# An antibody Fv against a DUF2249 domain

The site on this DUF2249 domain-containing protein poses a problem of mixed chemistry: hydrophobic side chains lie among arginines, histidines and acids, across helices, strands and loops. An antibody Fv has to cover the greasy parts while satisfying the polar ones. All structures and binding effects here are predictions, and they may be mistaken.

Target: MTWIRAAAPARPQAGRSFHQETAVSDSTAAPDYTAHPFDARGIARRFRHSAIFGALGALEPGEAMRFVNDHDPLPLLAQLSERFGDRIEILYRQRQQGAIVIDFVVRA

Starting Fv: VH: QVQLKESGPGLVAPSQSLSITCTVSGLSLTNPVDNWVRQPPGKGLEWLGMILESGTTYYNSTLKSRLSISKDNSKSQIFLKMNSLQTIDDARYYCVRMGLIPKPREYWGQGTLVTVSA VL: QAVVTQESALTTSPGETVTLTCRSSTGVVDYDHVYNWVQEKPDHLFTGLIGATSSRLPGVPARFSGSLIGDKAALTITGAQTEDEAIYFCALLTTTYIVFGGGTKLTVL

Structure prediction before any mutation:
């Protein structure tokens, strides 16, 4: 079925903080990506780091992990920035306390 | 690039409240995490609390009952209020802005000295 | 709650490599735990050096690096300079709080 594609990503729902438009790209034409749900809350703390990073490592450019958590994951965000840099774009979809949703989009 | 400046009262009478304002200027950070930190004379650093871009706050558990952190995004200001000051609260108080994405950033204010004296 | 421990003092000489360590009572490797390093110089000048355990912040000299060594976070200065004489604080960042270590006074003779 050729029309079952991941919906094109909407414009970033996060504030200006996580997706800043550059002079070289048109923000109204933001790339489509396929989001895969990933709820870290159900994973034992012992395994969470490996599960998150292993699952991210399996994704191709144009795919995203749709990460769900009950708190802003500050240490994880720092680790993703350190490890992946510009290869991953981080876009908040929802920031309500108890219902944080973030797309970790693989760009390269 | 990012500049932070604390503005506080200098002297506070015992049992009174402290209010400090941090004014942030320069480049905008993505999803900032703003912190209050203090350093008593001749001692190390003590984290007081933080406020996330969402407005969610977290506090040092030993001081939580005396602390309130808030912000005004339209004025680029972060506020610290601390109640029931005593001489043990003598310190230089700092605001610290952290950015975690897309790359780690950390900016410190110059700090403002607060002295509690009768 | 976590306790963060650092050496109280270290001495080195210009050109030498020195490593400062930082250990948390809660352990080291977890998506819930990263370590930051901050330098204090006179007069109350605080400068962030390392974020996310190993990421050098903008403008920080390349001689500074952060890493994990066993159960400790480490700040390594490769080729110490006399201007590196300072107090170095380690900070454990978690999802809901930050804990500073006691600071290491580095002397460069």
């Amino acid at each position: 079925m050729t029309w079952i594609r991941a919906a094109a990503p909407a414009r970033p729902q996060a504030g200006r903080s996580f997706h800043q438009e550059t002079a070289v790209s048109d923000s109204t034409a933001a790339p489509d990506y396929t989001a895969h749900p990933f709820d870290a809350r159900g994973i034992a703390r012992r395994f969470r780091h490996s599960a998150i990073f292993g699952a991210l490592g399996a994704l191709e450019p144009g795919e995203a992990m749709r990460f769900v958590n009950d708190h802003d994951p500050l240490p994880l965000l720092a680790q993703l920035s350190e490890r992946f840099g510009d290869r991953i774009e981080i876009l908040y979809r929802q920031r309500q306390q108890g219902a944080i949703v973030i797309d970790f989009v693989v760009r390269a | 690039q990012v500049q932070l400046k604390e503005s506080g009262p200098g002297l506070v009478a015992p049992s009174q409240s402290l209010s400090i304002t941090c004014t942030v200027s320069g480049l905008s950070l993505t999803n900032p995490v703003d912190n209050w930190v203090r350093q008593p004379p001749g001692k190390g650093l003590e984290w007081l609390g933080m406020i996330l871009e969402s407005g969610t706050t977290y506090y040092n558990s030993t001081l939580k009952s005396r602390l309130s952190i808030s912000k005004d995004n339209s004025k680029s200001q972060i506020f610290l209020k601390m109640n029931s000051l005593q001489t043990i609260d003598d310190a230089r108080y700092y605001c610290v802005r952290m950015g975690l994405i897309p790359k780690p950033r950390e900016y410190w204010g110059q700090g403002t000295l607060v002295t509690v004296s009768a | 709650q976590a306790v963060v421990t650092q050496e109280s003092a270290l001495t080195t000489s210009p050109g030498e490599t020195v490593t400062l360590t930082c250990r948390s009572s809660t352990g080291v490797v977890d998506y819930d735990h990263v370590y930051n390093w901050v330098q204090e110089k006179p007069d109350h000048l605080f400068t962030g050096l390392i974020g996310a355990t190993s990421s050098r912040l903008p403008g920080v000299p390349a001689r500074f690096s952060g890493s994990l060594i066993g159960d400790k976070a480490a700040l390594t200065i490769t080729g110490a300079q006399t201007e590196d004489e300072a107090i170095y604080f380690c900070a454990l960042l978690t999802t809901t709080y930050i804990v500073f270590g006691g600071g290491t006074k580095l002397t460069v003779l």

Numbering is sequential along each chain. Binder residues are marked heavy or light, and all others belong to the target. Each variant is compared with the template, the best design so far.

## The helical face and its flanks

Incorporating heavy V33A and heavy P102V is predicted to reduce affinity sharply. Heavy Val33 grazes Leu74 in the template, and the backbone of heavy Pro102 hydrogen-bonds to Ser81. The variant has no reliable pose, and either mutation could be responsible.

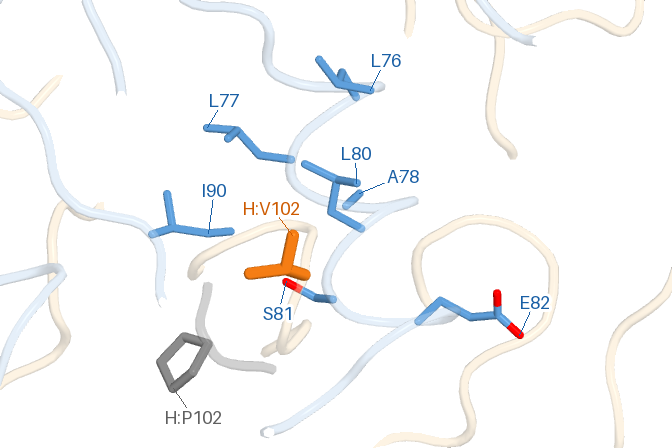
Heavy P102V overlaid on the template pose near Leu77, Ser81 and Ile90, with the old side chain gray, the new one orange and target residues blue. Each close-up shows one of several predicted models, with close polar atoms joined by dashes; the discussion ignores those that don't recur across predictions.

For the binder in complex with the target, light A52P with light T96I is computed to be affinity-neutral. Proline rests against Ala78 and Glu82 just as alanine does, while isoleucine gives up a faint touch on His71. New hydrogen bonds, from light Tyr31 to Asn69 and from the light Ser54 backbone to Glu82, bring no net gain, so the template stays.

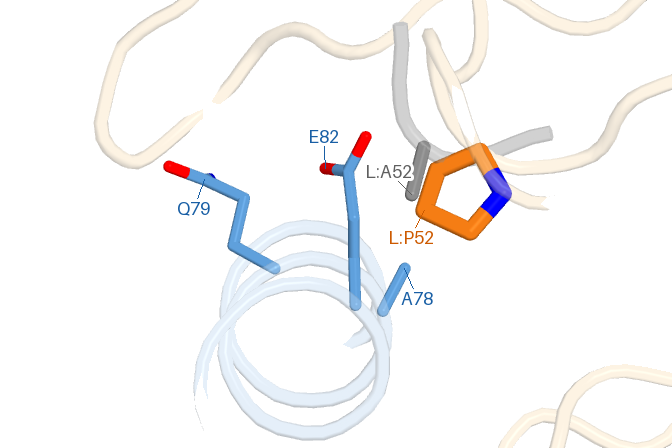
Light A52P beside Ala78, Gln79 and Glu82.

The binder is next changed by light D32S and light H33D. What follows for predicted binding is severe impairment. In the template, light Asp32 forms a salt bridge with Arg45 and the light His33 backbone bonds to Gln79. Moving the acid along the loop may spoil both, though the variant's placement is too uncertain to tell.

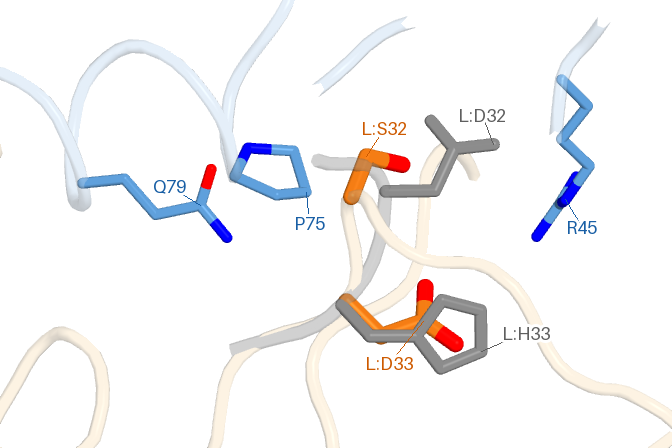
Light D32S and H33D overlaid on the template pose near Arg45, Pro75 and Gln79.

Heavy L100R with light V34A yields a binder expected to grip far less firmly, with no dependable pose. Heavy Leu100 covers Leu74 and bonds to Ser81 through its backbone, while light Val34 lies against Pro75, Ala78 and Gln79. Adding charge and removing carbon could each undermine this largely nonpolar contact.

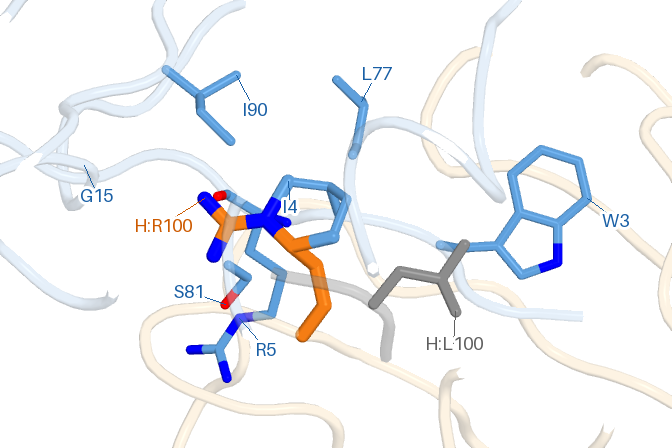
Heavy L100R with Trp3, Leu77, Ser81 and Ile90.

Our model estimates that heavy L100Q alone greatly diminishes binding, again leaving the pose unresolved. Glutamine could offer the same backbone bond to Ser81, so the likely cost is a polar amide where leucine meets Leu74.

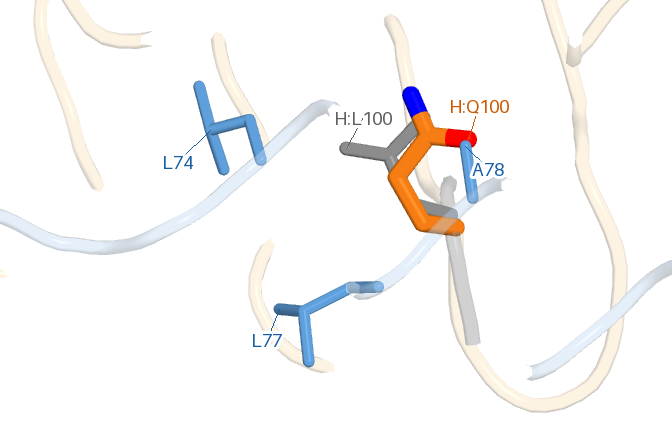
Heavy L100Q near Leu74, Leu77 and Ala78.

## The loops, strands and rim

Honestly, the heavy Y58G mutant looks like a long step backward in the prediction. The tyrosine only brushes His71 and Gln97, which does not explain why the variant finds no settled pose. The ring may support the CDR-H2 region, which glycine would loosen.

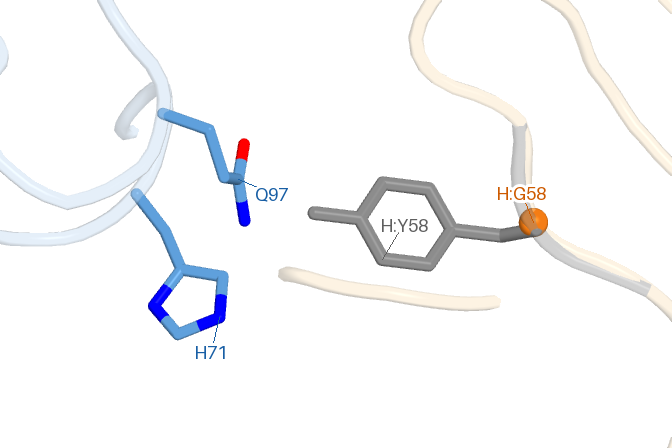
Heavy Y58G overlaid on the template pose near His71 and Gln97.

Incorporating heavy N31L and light V34W should, by the model, reduce affinity greatly, and no trustworthy complex emerges. Leucine cannot reproduce the hydrogen bonds from heavy Asn31 to Tyr92 and Arg95, and tryptophan may crowd the helix at Pro75 and Ala78. Their shares of the loss are unknown.

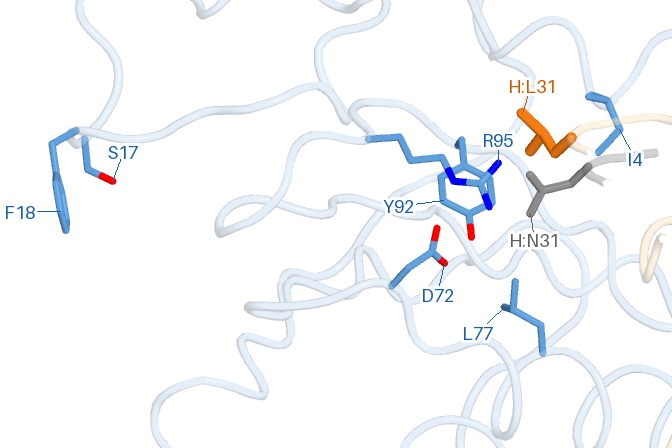
Heavy N31L with Asp72, Leu77, Tyr92 and Arg95.

In the modelled complex, heavy P104V is an affinity-reducing change. The proline skims Ser81, whereas the valine skims Glu21 and Thr22 in a shifted pose. Heavy Asn31 and Leu100 pick up Val24, and the leucine also reaches Leu77, but the heavy Glu53 salt bridge to Arg95 and the light Ala52 contact with Glu82 disappear. Proline probably helps shape CDR-H3.

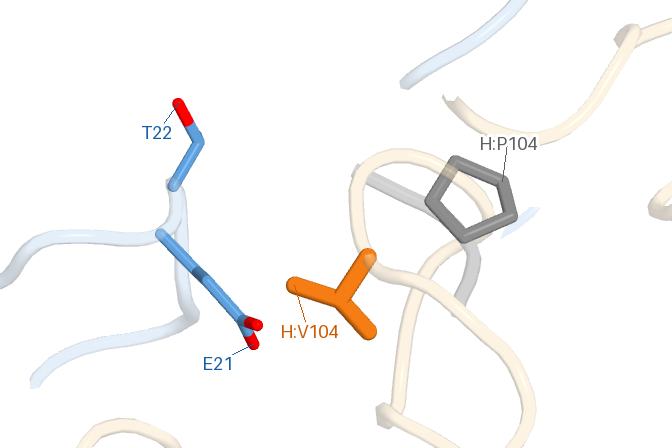
Heavy P104V near Glu21 and Thr22, with the template overlaid on the variant's pose.

The binder is changed by light D32P and light S55D. The predicted result is heavy impairment, without a credible pose. Proline removes the salt bridge to Arg45 and constrains the loop, while aspartate brings like charge to a position that grazes Glu82. Either could hurt.

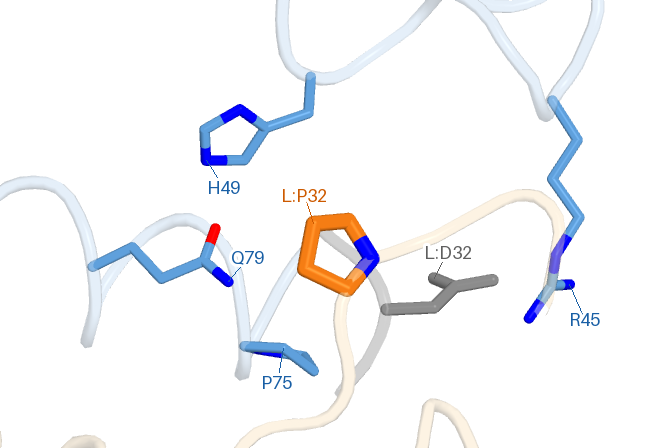
Light D32P overlaid on the template pose near Arg45, His49 and Gln79.

Heavy P102F yields a binder predicted to hold the target much more weakly. The template meets Ser81 here through its backbone, and the variant cannot be placed with confidence. A large ring may keep the loop from approaching the helix.

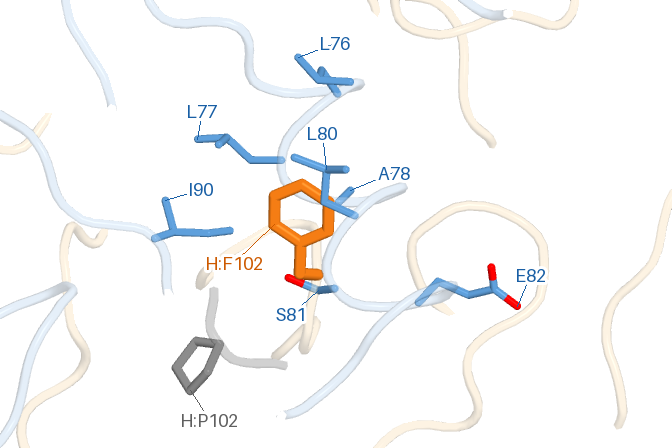
Heavy P102F overlaid on the template pose near Leu77, Ser81 and Ile90.

Our model estimates that heavy T56H leaves binding about the same. Histidine keeps threonine's hydrogen bond to Gln97 and also leans against it. The extra contact earns nothing evident, and the template keeps threonine.

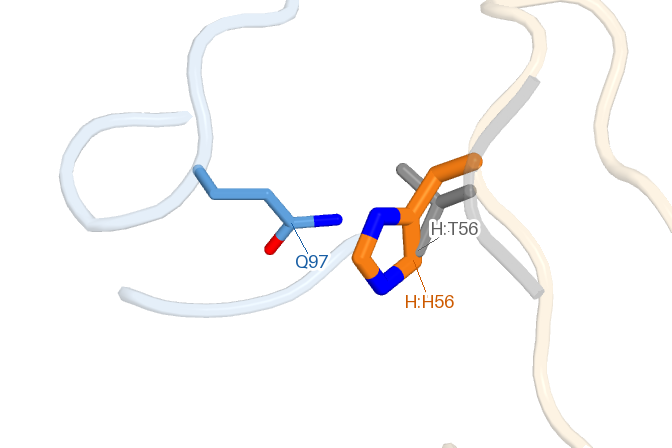
Heavy T56H beside Gln97.

## CDR-L1 and the surroundings of Leu74

The light Y31E mutant looks like a predicted improvement, and it becomes the template. Tyrosine hydrogen-bonds to Arg48 and lies against Arg48, His49 and Ile52. Glutamate loses that bond but keeps the packing, extends it to Leu76 and bonds to the His49 backbone, while its own backbone bonds to Gln79 and the Leu76 backbone. Elsewhere, heavy Leu52 gains Leu74 and light Ala52 loses Glu82. The slimmer, acidic residue may seat the loop better on this basic patch, although no salt bridge from it appears.

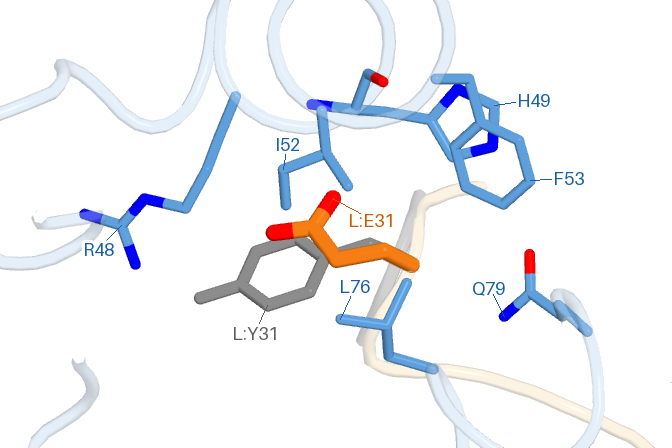
Light Y31E among Arg48, His49, Ile52, Leu76 and Gln79.

Incorporating heavy P102G and light T95N is predicted to boost affinity, and both carry forward. Heavy Pro102 only grazes Ser81 in the current template, and glycine restores the backbone bond, as does neighbouring heavy Leu100. Light Asn95 trades threonine's contact with His71 for a hydrogen bond to the Leu74 backbone, while heavy Val33 and Met50 close onto Leu74. Both mutations plausibly allow a closer fit, but neither is tested alone.

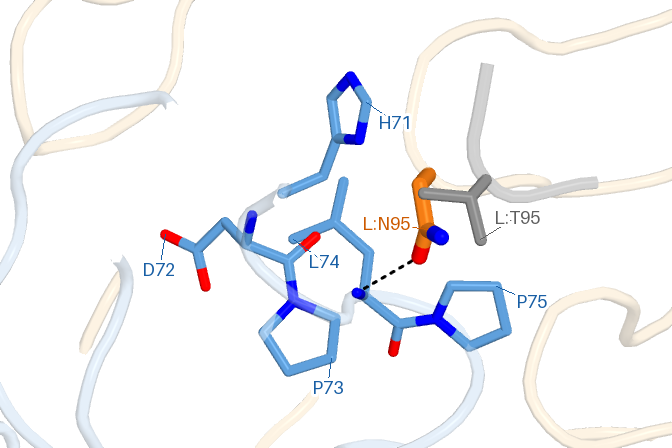
Light T95N beside His71, Asp72, Pro73, Leu74 and Pro75.

Heavy L100H with light D30Y is computed to be a strongly affinity-reducing change, with no convincing pose. Heavy Leu100 now covers Leu74 and Ala78, and a polar ring there probably shares glutamine's difficulty. However, light Asp30 bonds to Gln79 through its backbone and pairs with Arg45, and tyrosine cannot keep that salt bridge, so the blame remains open.

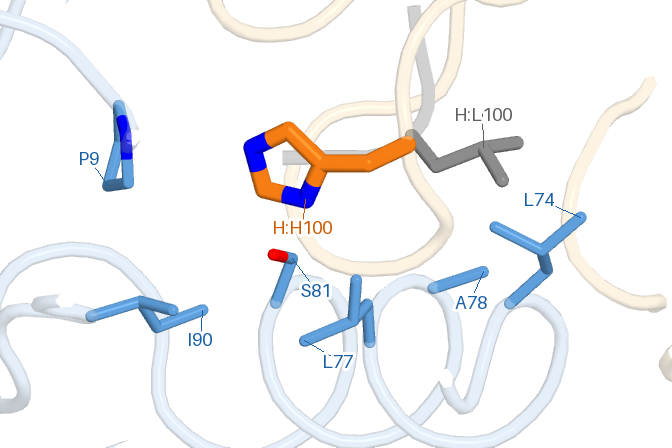
Heavy L100H overlaid on the template pose near Leu74, Leu77 and Ala78.

## Arg95 and the tip of CDR-H3

The binder is changed by heavy N31D and light V29G. What follows in the prediction is enhancement, and the pair enters the template. Heavy Asp31 replaces hydrogen bonds to Tyr92 and Arg95 with a salt bridge to Arg95, which heavy Glu53 gives up. Light position 29 has no lasting target contact either way, though glycine may relax its loop. The light His33 backbone regains Gln79 and light Leu93 meets Leu74, while heavy Val33 leaves Leu74 and light Glu31 loses its bond to His49. The charge pairing is an attractive explanation, but it is not isolated.

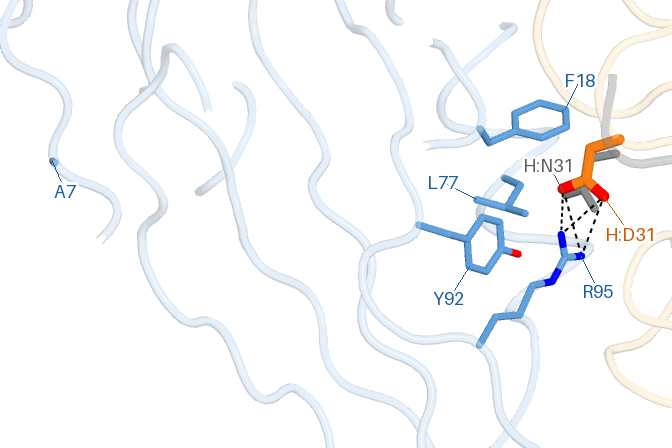
Heavy N31D near Leu77, Tyr92 and Arg95.

Heavy G102H with light T94S yields a binder expected to grip far less firmly. Histidine keeps the backbone bond to Ser81 and adds packing on Ile90 and Tyr92, but in a different pose. Light Ser94 still skims Leu74 and loses threonine's touch on Pro75. Bulk at heavy 102 may displace the Fv, consistent with the phenylalanine variant, although serine could contribute.

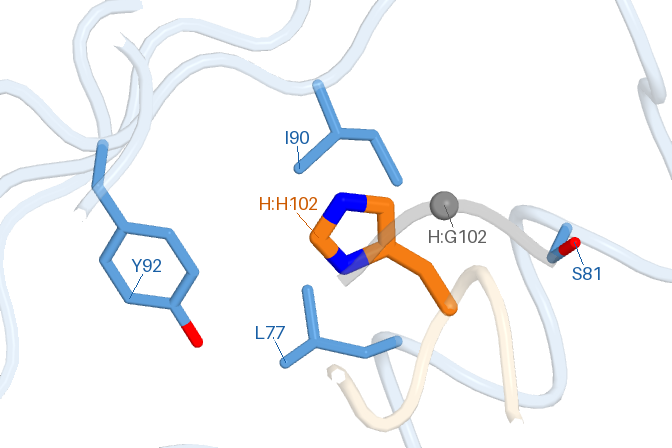
Heavy G102H near Leu77, Ser81, Ile90 and Tyr92, with the template overlaid on the variant's pose.

## What the target asks of a binder

The best design carries heavy N31D and P102G with light V29G, Y31E and T95N. It is predicted to bind far better than the start, with a confidently modelled interface.

Final Fv: VH: QVQLKESGPGLVAPSQSLSITCTVSGLSLTDPVDNWVRQPPGKGLEWLGMILESGTTYYNSTLKSRLSISKDNSKSQIFLKMNSLQTIDDARYYCVRMGLIGKPREYWGQGTLVTVSA VL: QAVVTQESALTTSPGETVTLTCRSSTGVGDEDHVYNWVQEKPDHLFTGLIGATSSRLPGVPARFSGSLIGDKAALTITGAQTEDEAIYFCALLTNTYIVFGGGTKLTVL

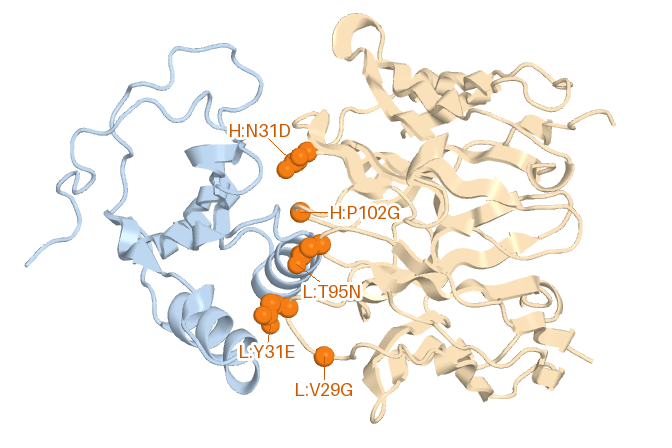
The final complex, with the target pale blue, the binder pale orange and side chains that differ from the start as orange spheres.

The predictions favor a hydrophobic core around Leu74, made by heavy Met50, Leu52 and Leu100 and light Leu93. Heavy Ile101 extends it to Leu77 and Ile90, and light Val34 covers Pro75.

Around that core, they favor compact residues and bonds involving backbone: heavy Gly102 at Ser81, light Asn95 at Leu74, and CDR-L1 at Leu76 and Gln79. Acids suit heavy 31, facing Arg95, and light 31, beside Arg48. Light Asp30 and Asp32 are prudent to keep, since every variant replacing one fares badly, although each carries a second mutation and the final model shows no salt bridge to Arg45.

The predictions disfavor polar or charged residues at heavy 100, bulk at heavy 102, and the loss of heavy Tyr58 or Pro104 despite their slight contacts. Heavy 56 and light 52 and 96 appear more tolerant.